# Point mutations in a minibinder against a bacterial alanyl-tRNA synthetase family protein

The target was a bacterial alanyl-transfer RNA synthetases family profile domain-containing protein.

Target sequence: MDYNENPKEYYPPMHTAEHLLNGTMDKMFGRGRSFSAHIEKKKSKCDYHFDRDLTSAEIISIEEKINSLIDQDLPVKEDFLPRDEAEKVFNLTRLPEEAGDTLRVIRIGDYDQCLCSGTHLNSTKEIGGFKIISTSFENGVLRIRFKIMEPK

Starting minibinder: MEEFSIKSDGSLYFLKSPEQLRDKLRKALEVKHEIEDGYLLINFINEKGFEWSASVPEKYLDYFGL

Predicted starting complex, target first:
């Protein structure tokens, strides 16, 4: 059985873009980060608990904000916190059994911080560009499909 | 390295084996799935009532009993 033959749906530029999207969505709407996502090289999607679809103006505002953060070239840094320090900032009741006593935090400048085990870029400018492909809303779920673009 | 992972509230955690995910799904209070672009998106409520998700290749559909 060939468990490892195609395990790589994880692409650091897109993963870092996902964190910017999640941070932006939570700051703009106060409804939390995505609860479900598929992140891959060409296009990705994030699902949010929401009460409606986004308007065209909101889509433009999100794109502009994220592209501004990319252009600011914010540092993307990892930090390692023991659980007693992490619980001051993060809600740890949801942690899986697989989480250890030292938790990895990804910080994007002063804009966003998130517990995350995945690989990221070193700075936001390396994302290149951000574009929302489409959005949809069904049964309390807002789905945002997005892509990244080459650096200029 | 194993690329199986689970997400909750935007946070990503790696699993050491697909068996760990299967065990979590067997204990889950609710499991839903969707297939898109060759991938299986799984959303589940774990035994403590927390929402989790995973995105894995479609070929794992039968392995997870979905």
């Amino acid at each position: 059985m060939d468990y490892n033959e195609n395990p790589k749906e994880y692409y650091p530029p897109m993963h870092t873009a996902e964190h910017l999207l999640n941070g932006t969505m939570d700051k703009m709407f106060g409804r939390g980060r995505s609860f479900s996502a598929h992140i891959e090289k060409k296009k990705s999607k994030c699902d949010y608990h929401f009460d409606r679809d986004l308007t065209s103006a909101e889509i433009i505002s999100i794109e502009e904000k994220i592209n501004s953060l990319i252009d600011q070239d914010l540092p993307v840094k990892e930090d390692f916190l023991p659980r007693d320090e992490a619980e001051k900032v993060f809600n740890l009741t949801r942690l899986p059994e697989e989480a250890g006593d030292t938790l990895r935090v990804i910080r994007i400048g002063d804009y966003d911080q998130c517990l995350c085990s995945g690989t990221h870029l070193n700075s936001t400018k390396e994302i290149g560009g951000f574009k929302i492909i489409s959005t949809s809303f069904e049964n309390g779920v807002l789905r945002i499909r997005f892509k990244i673009m080459e650096p200029k | 390295m194993e690329e199986f992972s689970i997400k909750s509230d935007g946070s990503l955690y790696f699993l050491k084996s697909p068996e760990q995910l299967r065990d979590k799904l067997r204990k889950a209070l609710e499991v839903k799935h969707e297939i898109e672009d060759g991938y299986l998106l799984i959303n589940f409520i774990n035994e403590k009532g927390f929402e989790w998700s995973a995105s894995v290749p479609e070929k794992y559909l039968d392995y997870f009993g979905l």

All structures and effects described here came from computational prediction, and binding was never measured.

## Step 1: L41F

L41, in the binder's fourth strand, lay against target H38 and K45. Its mutation to phenylalanine weakened the modelled interaction, and the starting design remained the parent. F41 met the same target residues, while binder N43 lost its hydrogen bond to target S36. The ring found no new partner and may have been harder to accommodate than leucine.

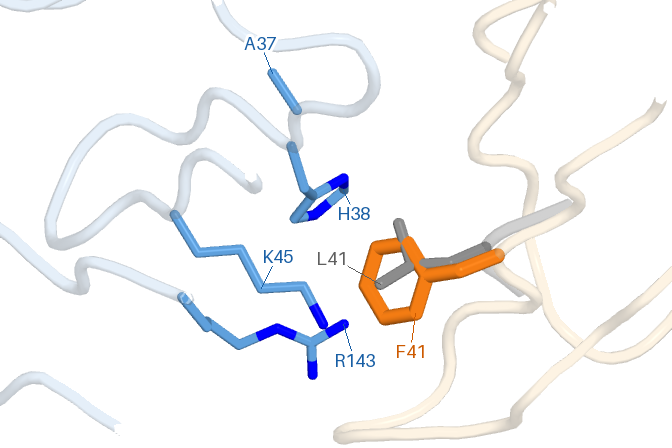
L41F beside target A37, H38, K45 and R143, with the old side chain gray, the new one orange and target residues blue. Here and below, any dashes link polar atoms that lie close in one sampled model; the text follows the consensus of the predictions, so the two can differ.

## Step 2: F14G

Glycine replaced binder F14, a second-strand residue resting on target S117 and G118. The variant was predicted to bind far worse and was dropped. G14 lost that packing and only grazed target E98. Glycine both removes the side chain and frees the backbone, so it may have loosened a strand that hydrogen-bonded directly to the target.

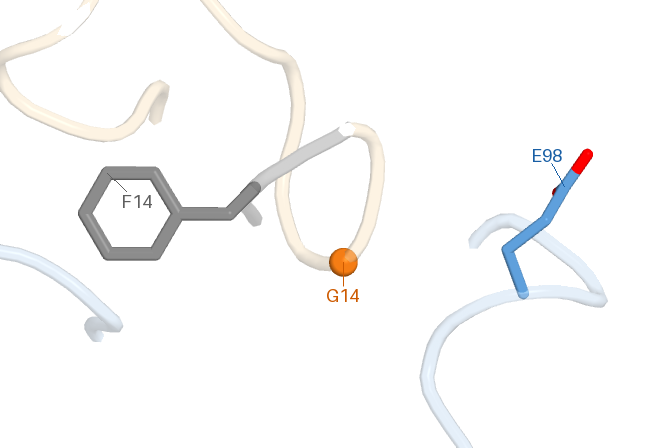
F14G near target E98, with the old binder superimposed on the new pose.

## Step 3: L15I

Binder L15, a loop residue in contact with target E98, became isoleucine. Predicted binding was essentially unchanged, and leucine stayed. I15 still lay against E98, suggesting that either isomer could cover the nonpolar part of this glutamate.

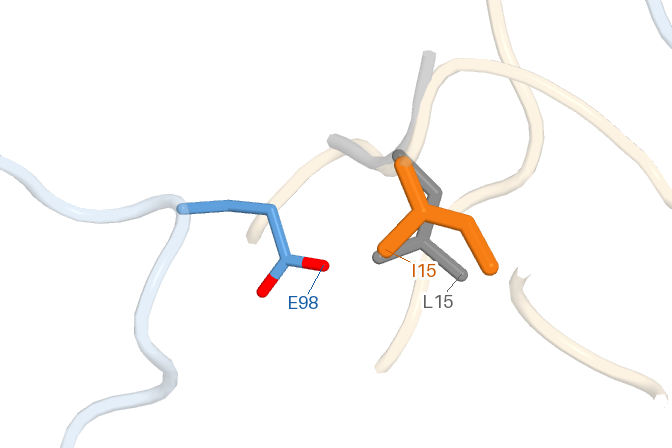
L15I next to target E98.

## Step 4: N43A

N43, in the binder's fourth strand, hydrogen-bonded to target S36 before its mutation to alanine. The modelled interaction stayed about as strong, and the parent was retained. A43 only brushed target F35, while hydrogen bonds appeared from binder S8 to the target R94 backbone and from binder Q20 to target E98. The original bond was probably either dispensable or offset by these gains.

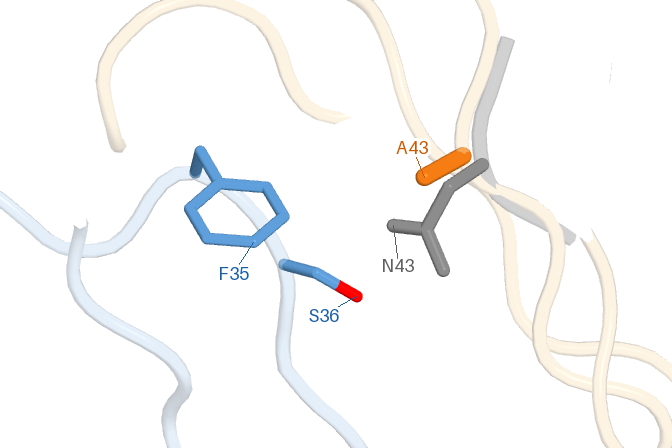
N43A with target F35 and S36.

## Step 5: E3R

This mutation reversed the charge of binder E3, a loop residue that leaned on target K8. The design was predicted to bind better and became the parent. R3 packed against target E9 and formed a salt bridge with it, so a likely benefit was a positive charge beside an acidic residue. Elsewhere, binder S8 and W52 gained hydrogen bonds to the target R94 backbone, and binder K7 reached target S36, which may also have contributed.

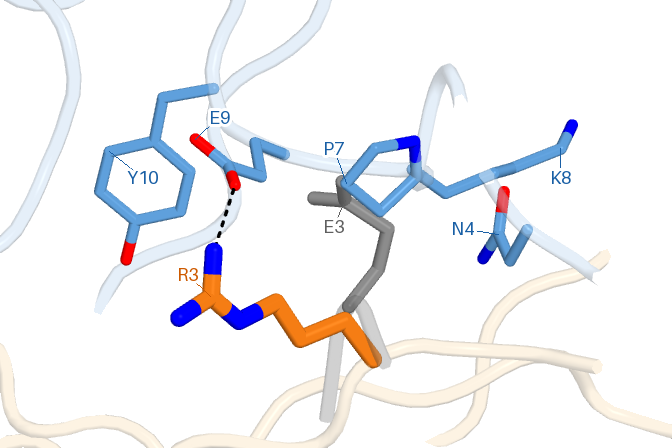
E3R among target N4, P7, K8, E9 and Y10.

## Step 6: S53Y

Binder S53, in the fifth strand, hydrogen-bonded to the backbone of target F35 and touched target S36. With tyrosine there, the modelled interaction got weaker, so serine was kept. Y53 lay on target S36 and A37 and bonded to the A37 backbone instead, while binder K7 lost its packing on those residues. The large ring appeared to crowd out a neighbour at a site better suited to a small hydroxyl side chain.

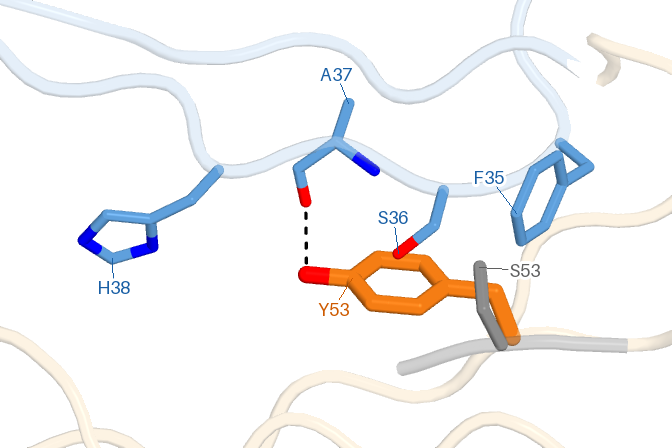
S53Y alongside target F35, S36, A37 and H38.

## Step 7: F14M

Binder F14, still seated on target S117 and G118, was changed to methionine. The variant was predicted to bind about as well as the parent and was not adopted. M14 made only marginal contact with S117, and binder L12 gained a backbone hydrogen bond to target L115. Taken with step 2, this suggested that the ring's packing mattered less than having a sizeable residue able to support the strand.

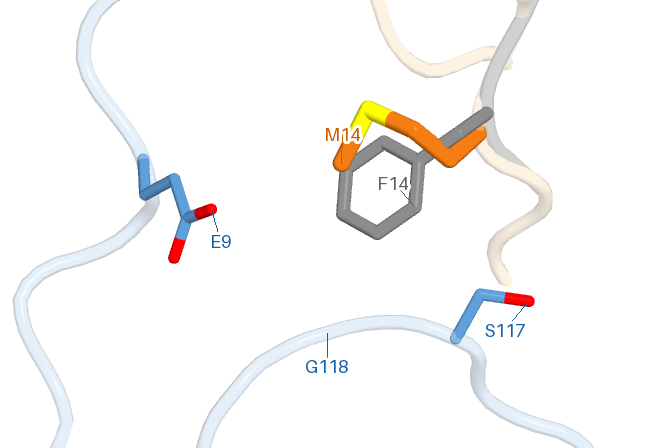
F14M near target E9, S117 and G118.

## Step 8: Y13F

Y13, in the binder's second strand, sat against target L95, P96 and A99, and mutation to phenylalanine removed only its hydroxyl. The modelled interaction got stronger, and the parent now carried both E3R and Y13F. F13 kept those contacts and added target L115. Binder L12 gained a backbone hydrogen bond to target L115 and contact with target C116, while binder K7 reached target F35. This nonpolar patch probably accepted the ring more readily without a polar group that is costly to bury.

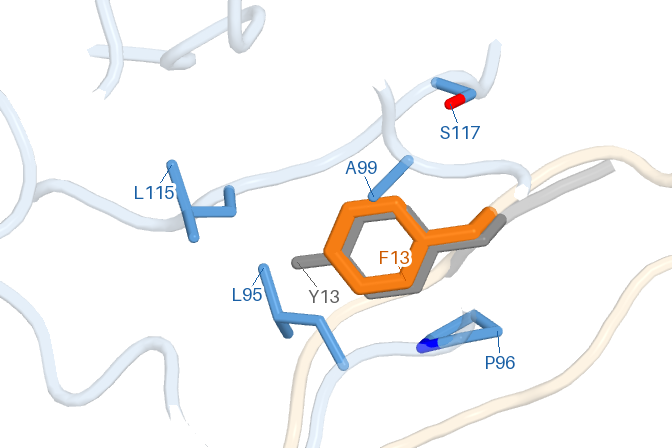
Y13F with target L95, P96, A99, L115 and S117.

## Step 9: K24R

Arginine replaced K24, which formed a salt bridge from the binder's first helix to target E98. The design was predicted to bind far worse and was discarded. R24 kept the salt bridge, so the local contacts did not explain the result. Binder K7 came away from target F35 and S36, and binder S8 lost its bond to the target R94 backbone, possibly because the bulkier group shifted the binder's seating.

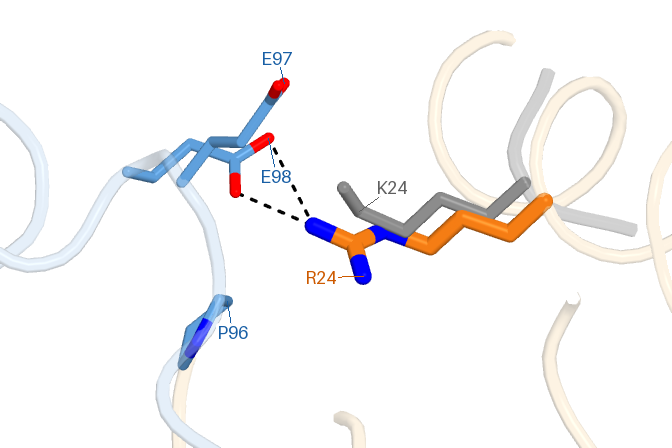
K24R beside target P96, E97 and E98.

## Step 10: S8R

Binder S8, a first-strand residue hydrogen-bonded to the backbone of target R94, was mutated to arginine. The modelled interaction weakened, and the parent stood. R8 lay against R94 without that hydrogen bond, bringing positive charges close together. Repulsion and the missing bond were plausible causes, and binder K7 again lost contact with target F35 and S36.

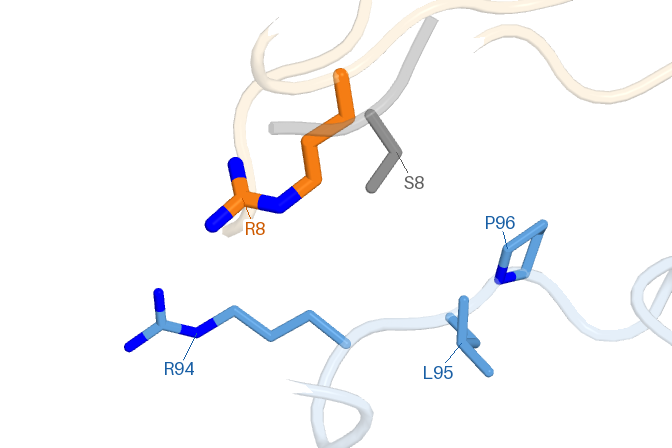
S8R next to target R94, L95 and P96.

## Step 11: S11V

S11, in the binder's second strand, touched target L115 and hydrogen-bonded to its backbone. The valine variant was predicted to bind much worse and was not carried forward. V11 still touched L115 but had no hydroxyl to offer, which probably left a target backbone group covered and without a partner. The contacts of binder K7 and S8 that were lost in step 9 disappeared here too.

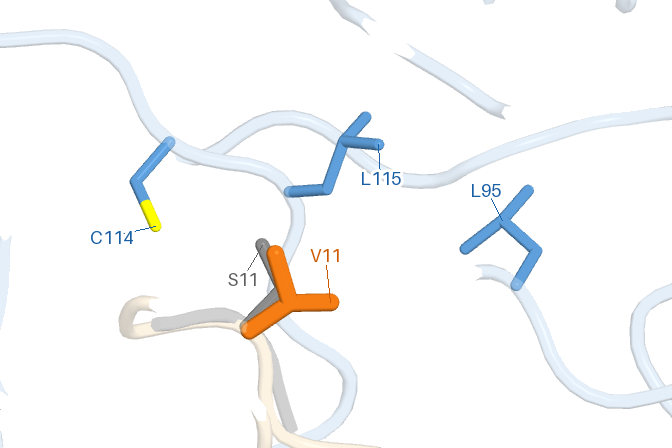
S11V with target L95, C114 and L115.

## Step 12: F50T

Threonine replaced binder F50, which lay in the fifth strand against target R94. The modelled interaction became far weaker, and phenylalanine was retained. T50 still reached R94, but a short side chain likely could not match the broad face that an aromatic ring offers arginine. Binder S8 also lost its bond to the R94 backbone, and binder E34 came close to the similarly charged target D47.

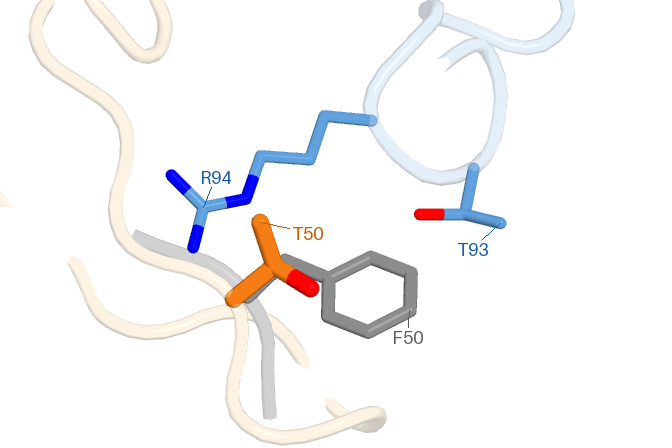
F50T beside target T93 and R94.

## Step 13: E51D

Binder E51, also in the fifth strand, packed against target F35 and hydrogen-bonded to target H49. Shortening it to aspartate gave a design predicted to bind worse, which was set aside. D51 kept the bond to H49 but lost the F35 contact, suggesting that glutamate's extra methylene let it serve both partners. The salt bridge between binder D37 and target K43 was lost as well.

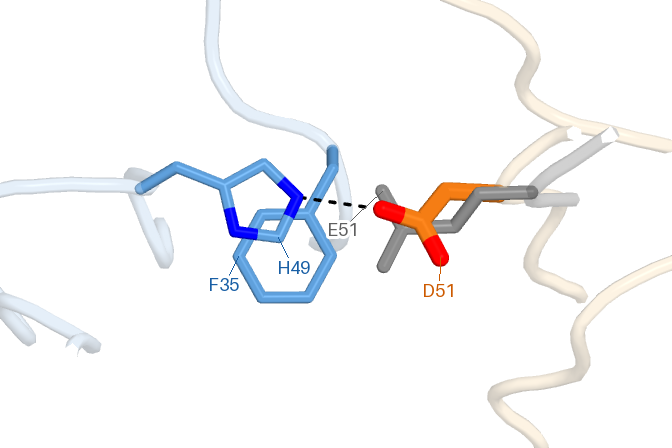
E51D with target F35 and H49.

## Step 14: Y63V

Y63, in the binder's second helix, made only glancing contact with target M1 and was changed to valine. The modelled interaction got weaker, leaving the parent in place. V63 had no consistent contact with the target, yet binder K7, S8 and L12 each lost interactions. The effect may have been indirect, since valine is smaller and less suited to a helix and could have disturbed the binder's own packing.

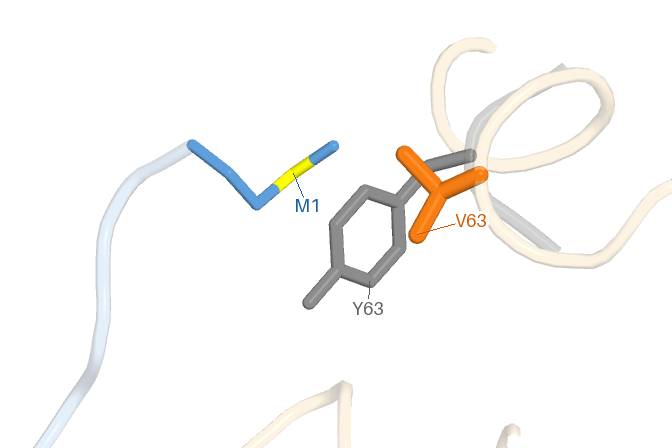
Y63V near target M1.

## Step 15: K59I

Binder K59, in the same helix, just skimmed target M1 before its mutation to isoleucine. Predicted binding hardly moved, and lysine was kept. I59 made no lasting contact with the target, and the rest of the interface was unaltered, as would be expected of a peripheral position.

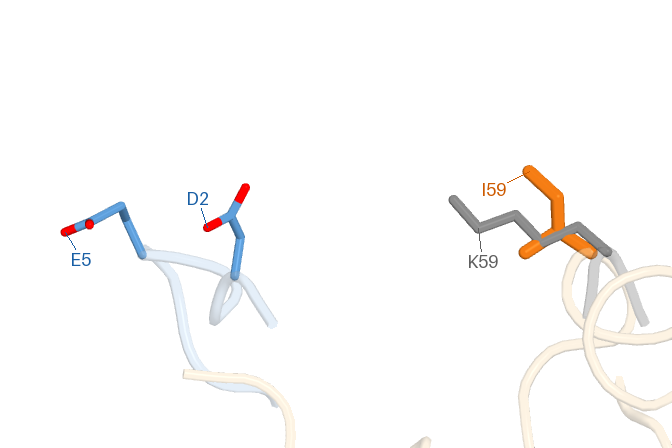
K59I with target D2 and E5.

## Step 16: V56I

V56, in the binder's fifth strand, had no persistent target contact and was enlarged to isoleucine. The variant was predicted to bind worse and was rejected. I56 did not engage the target either, so direct contacts offered no explanation. The added bulk may have nudged the fold, as binder K7 left target F35 while binder I6 met target P96.

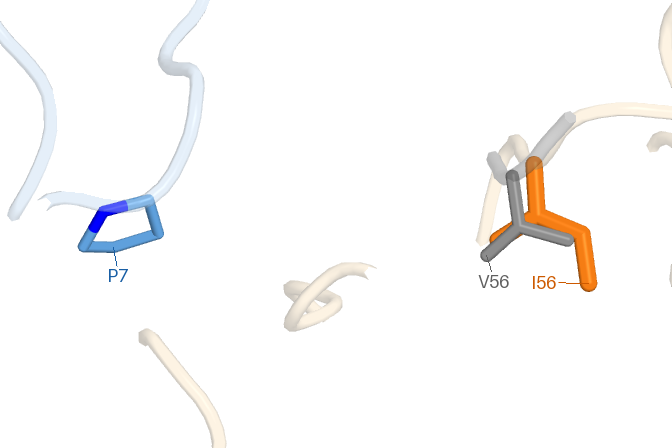
V56I near target P7.

## The resulting design and the target's preferences

The best design was the parent from step 8, carrying E3R and Y13F. It was predicted to bind far better than the starting design, and its interface was modelled with confidence.

Final sequence: MERFSIKSDGSLFFLKSPEQLRDKLRKALEVKHEIEDGYLLINFINEKGFEWSASVPEKYLDYFGL

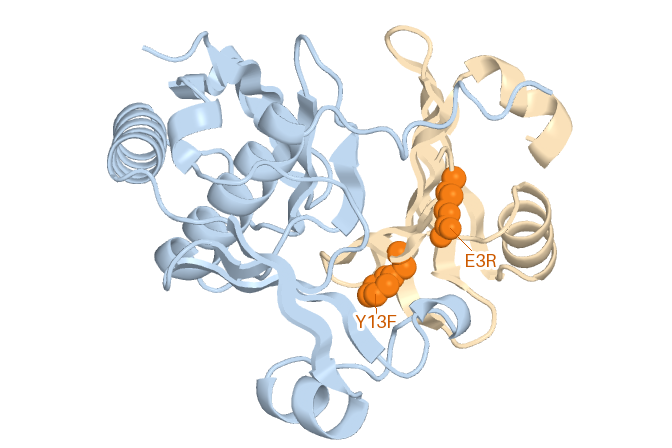
The whole final complex, with the target pale blue, the binder pale orange and the side chains changed by E3R and Y13F as orange spheres.

The predictions favored a binder whose second strand lay along target L115 to G118, held by backbone hydrogen bonds from binder L12. That strand did best with a small hydroxyl side chain at position 11, phenylalanine at 13 for the nonpolar patch of target L95, P96, A99 and L115, and a substantial residue such as phenylalanine or methionine at 14. Target R94 was best served by serine at binder position 8 and an aromatic ring at 50, with binder W52 bonding to its backbone. Around target F35, the preference was for glutamate's reach at binder position 51 and a compact serine at 53.

Complementary charges completed the modelled interface. Binder K7 paired with target E18, and binder K24 with target E98, where lysine was strongly preferred to arginine. Binder E34, E36 and D37 faced the basic patch of target K43, K45, R143 and R145, although neither they nor binder K7 were mutated. Arginine was favored over glutamate at binder position 3, but its salt bridge to target E9 was not a steady feature of the final model, leaving the reason uncertain.

Binder positions 15, 43 and 59 tolerated the mutations tried. The predictions disfavored glycine at 14, valine at 11, a positive charge at 8, shorter side chains at 50 and 51, and aromatic bulk at 41 and 53. They also favored keeping binder V56 and Y63, which may support the fold despite having little or no contact with the target.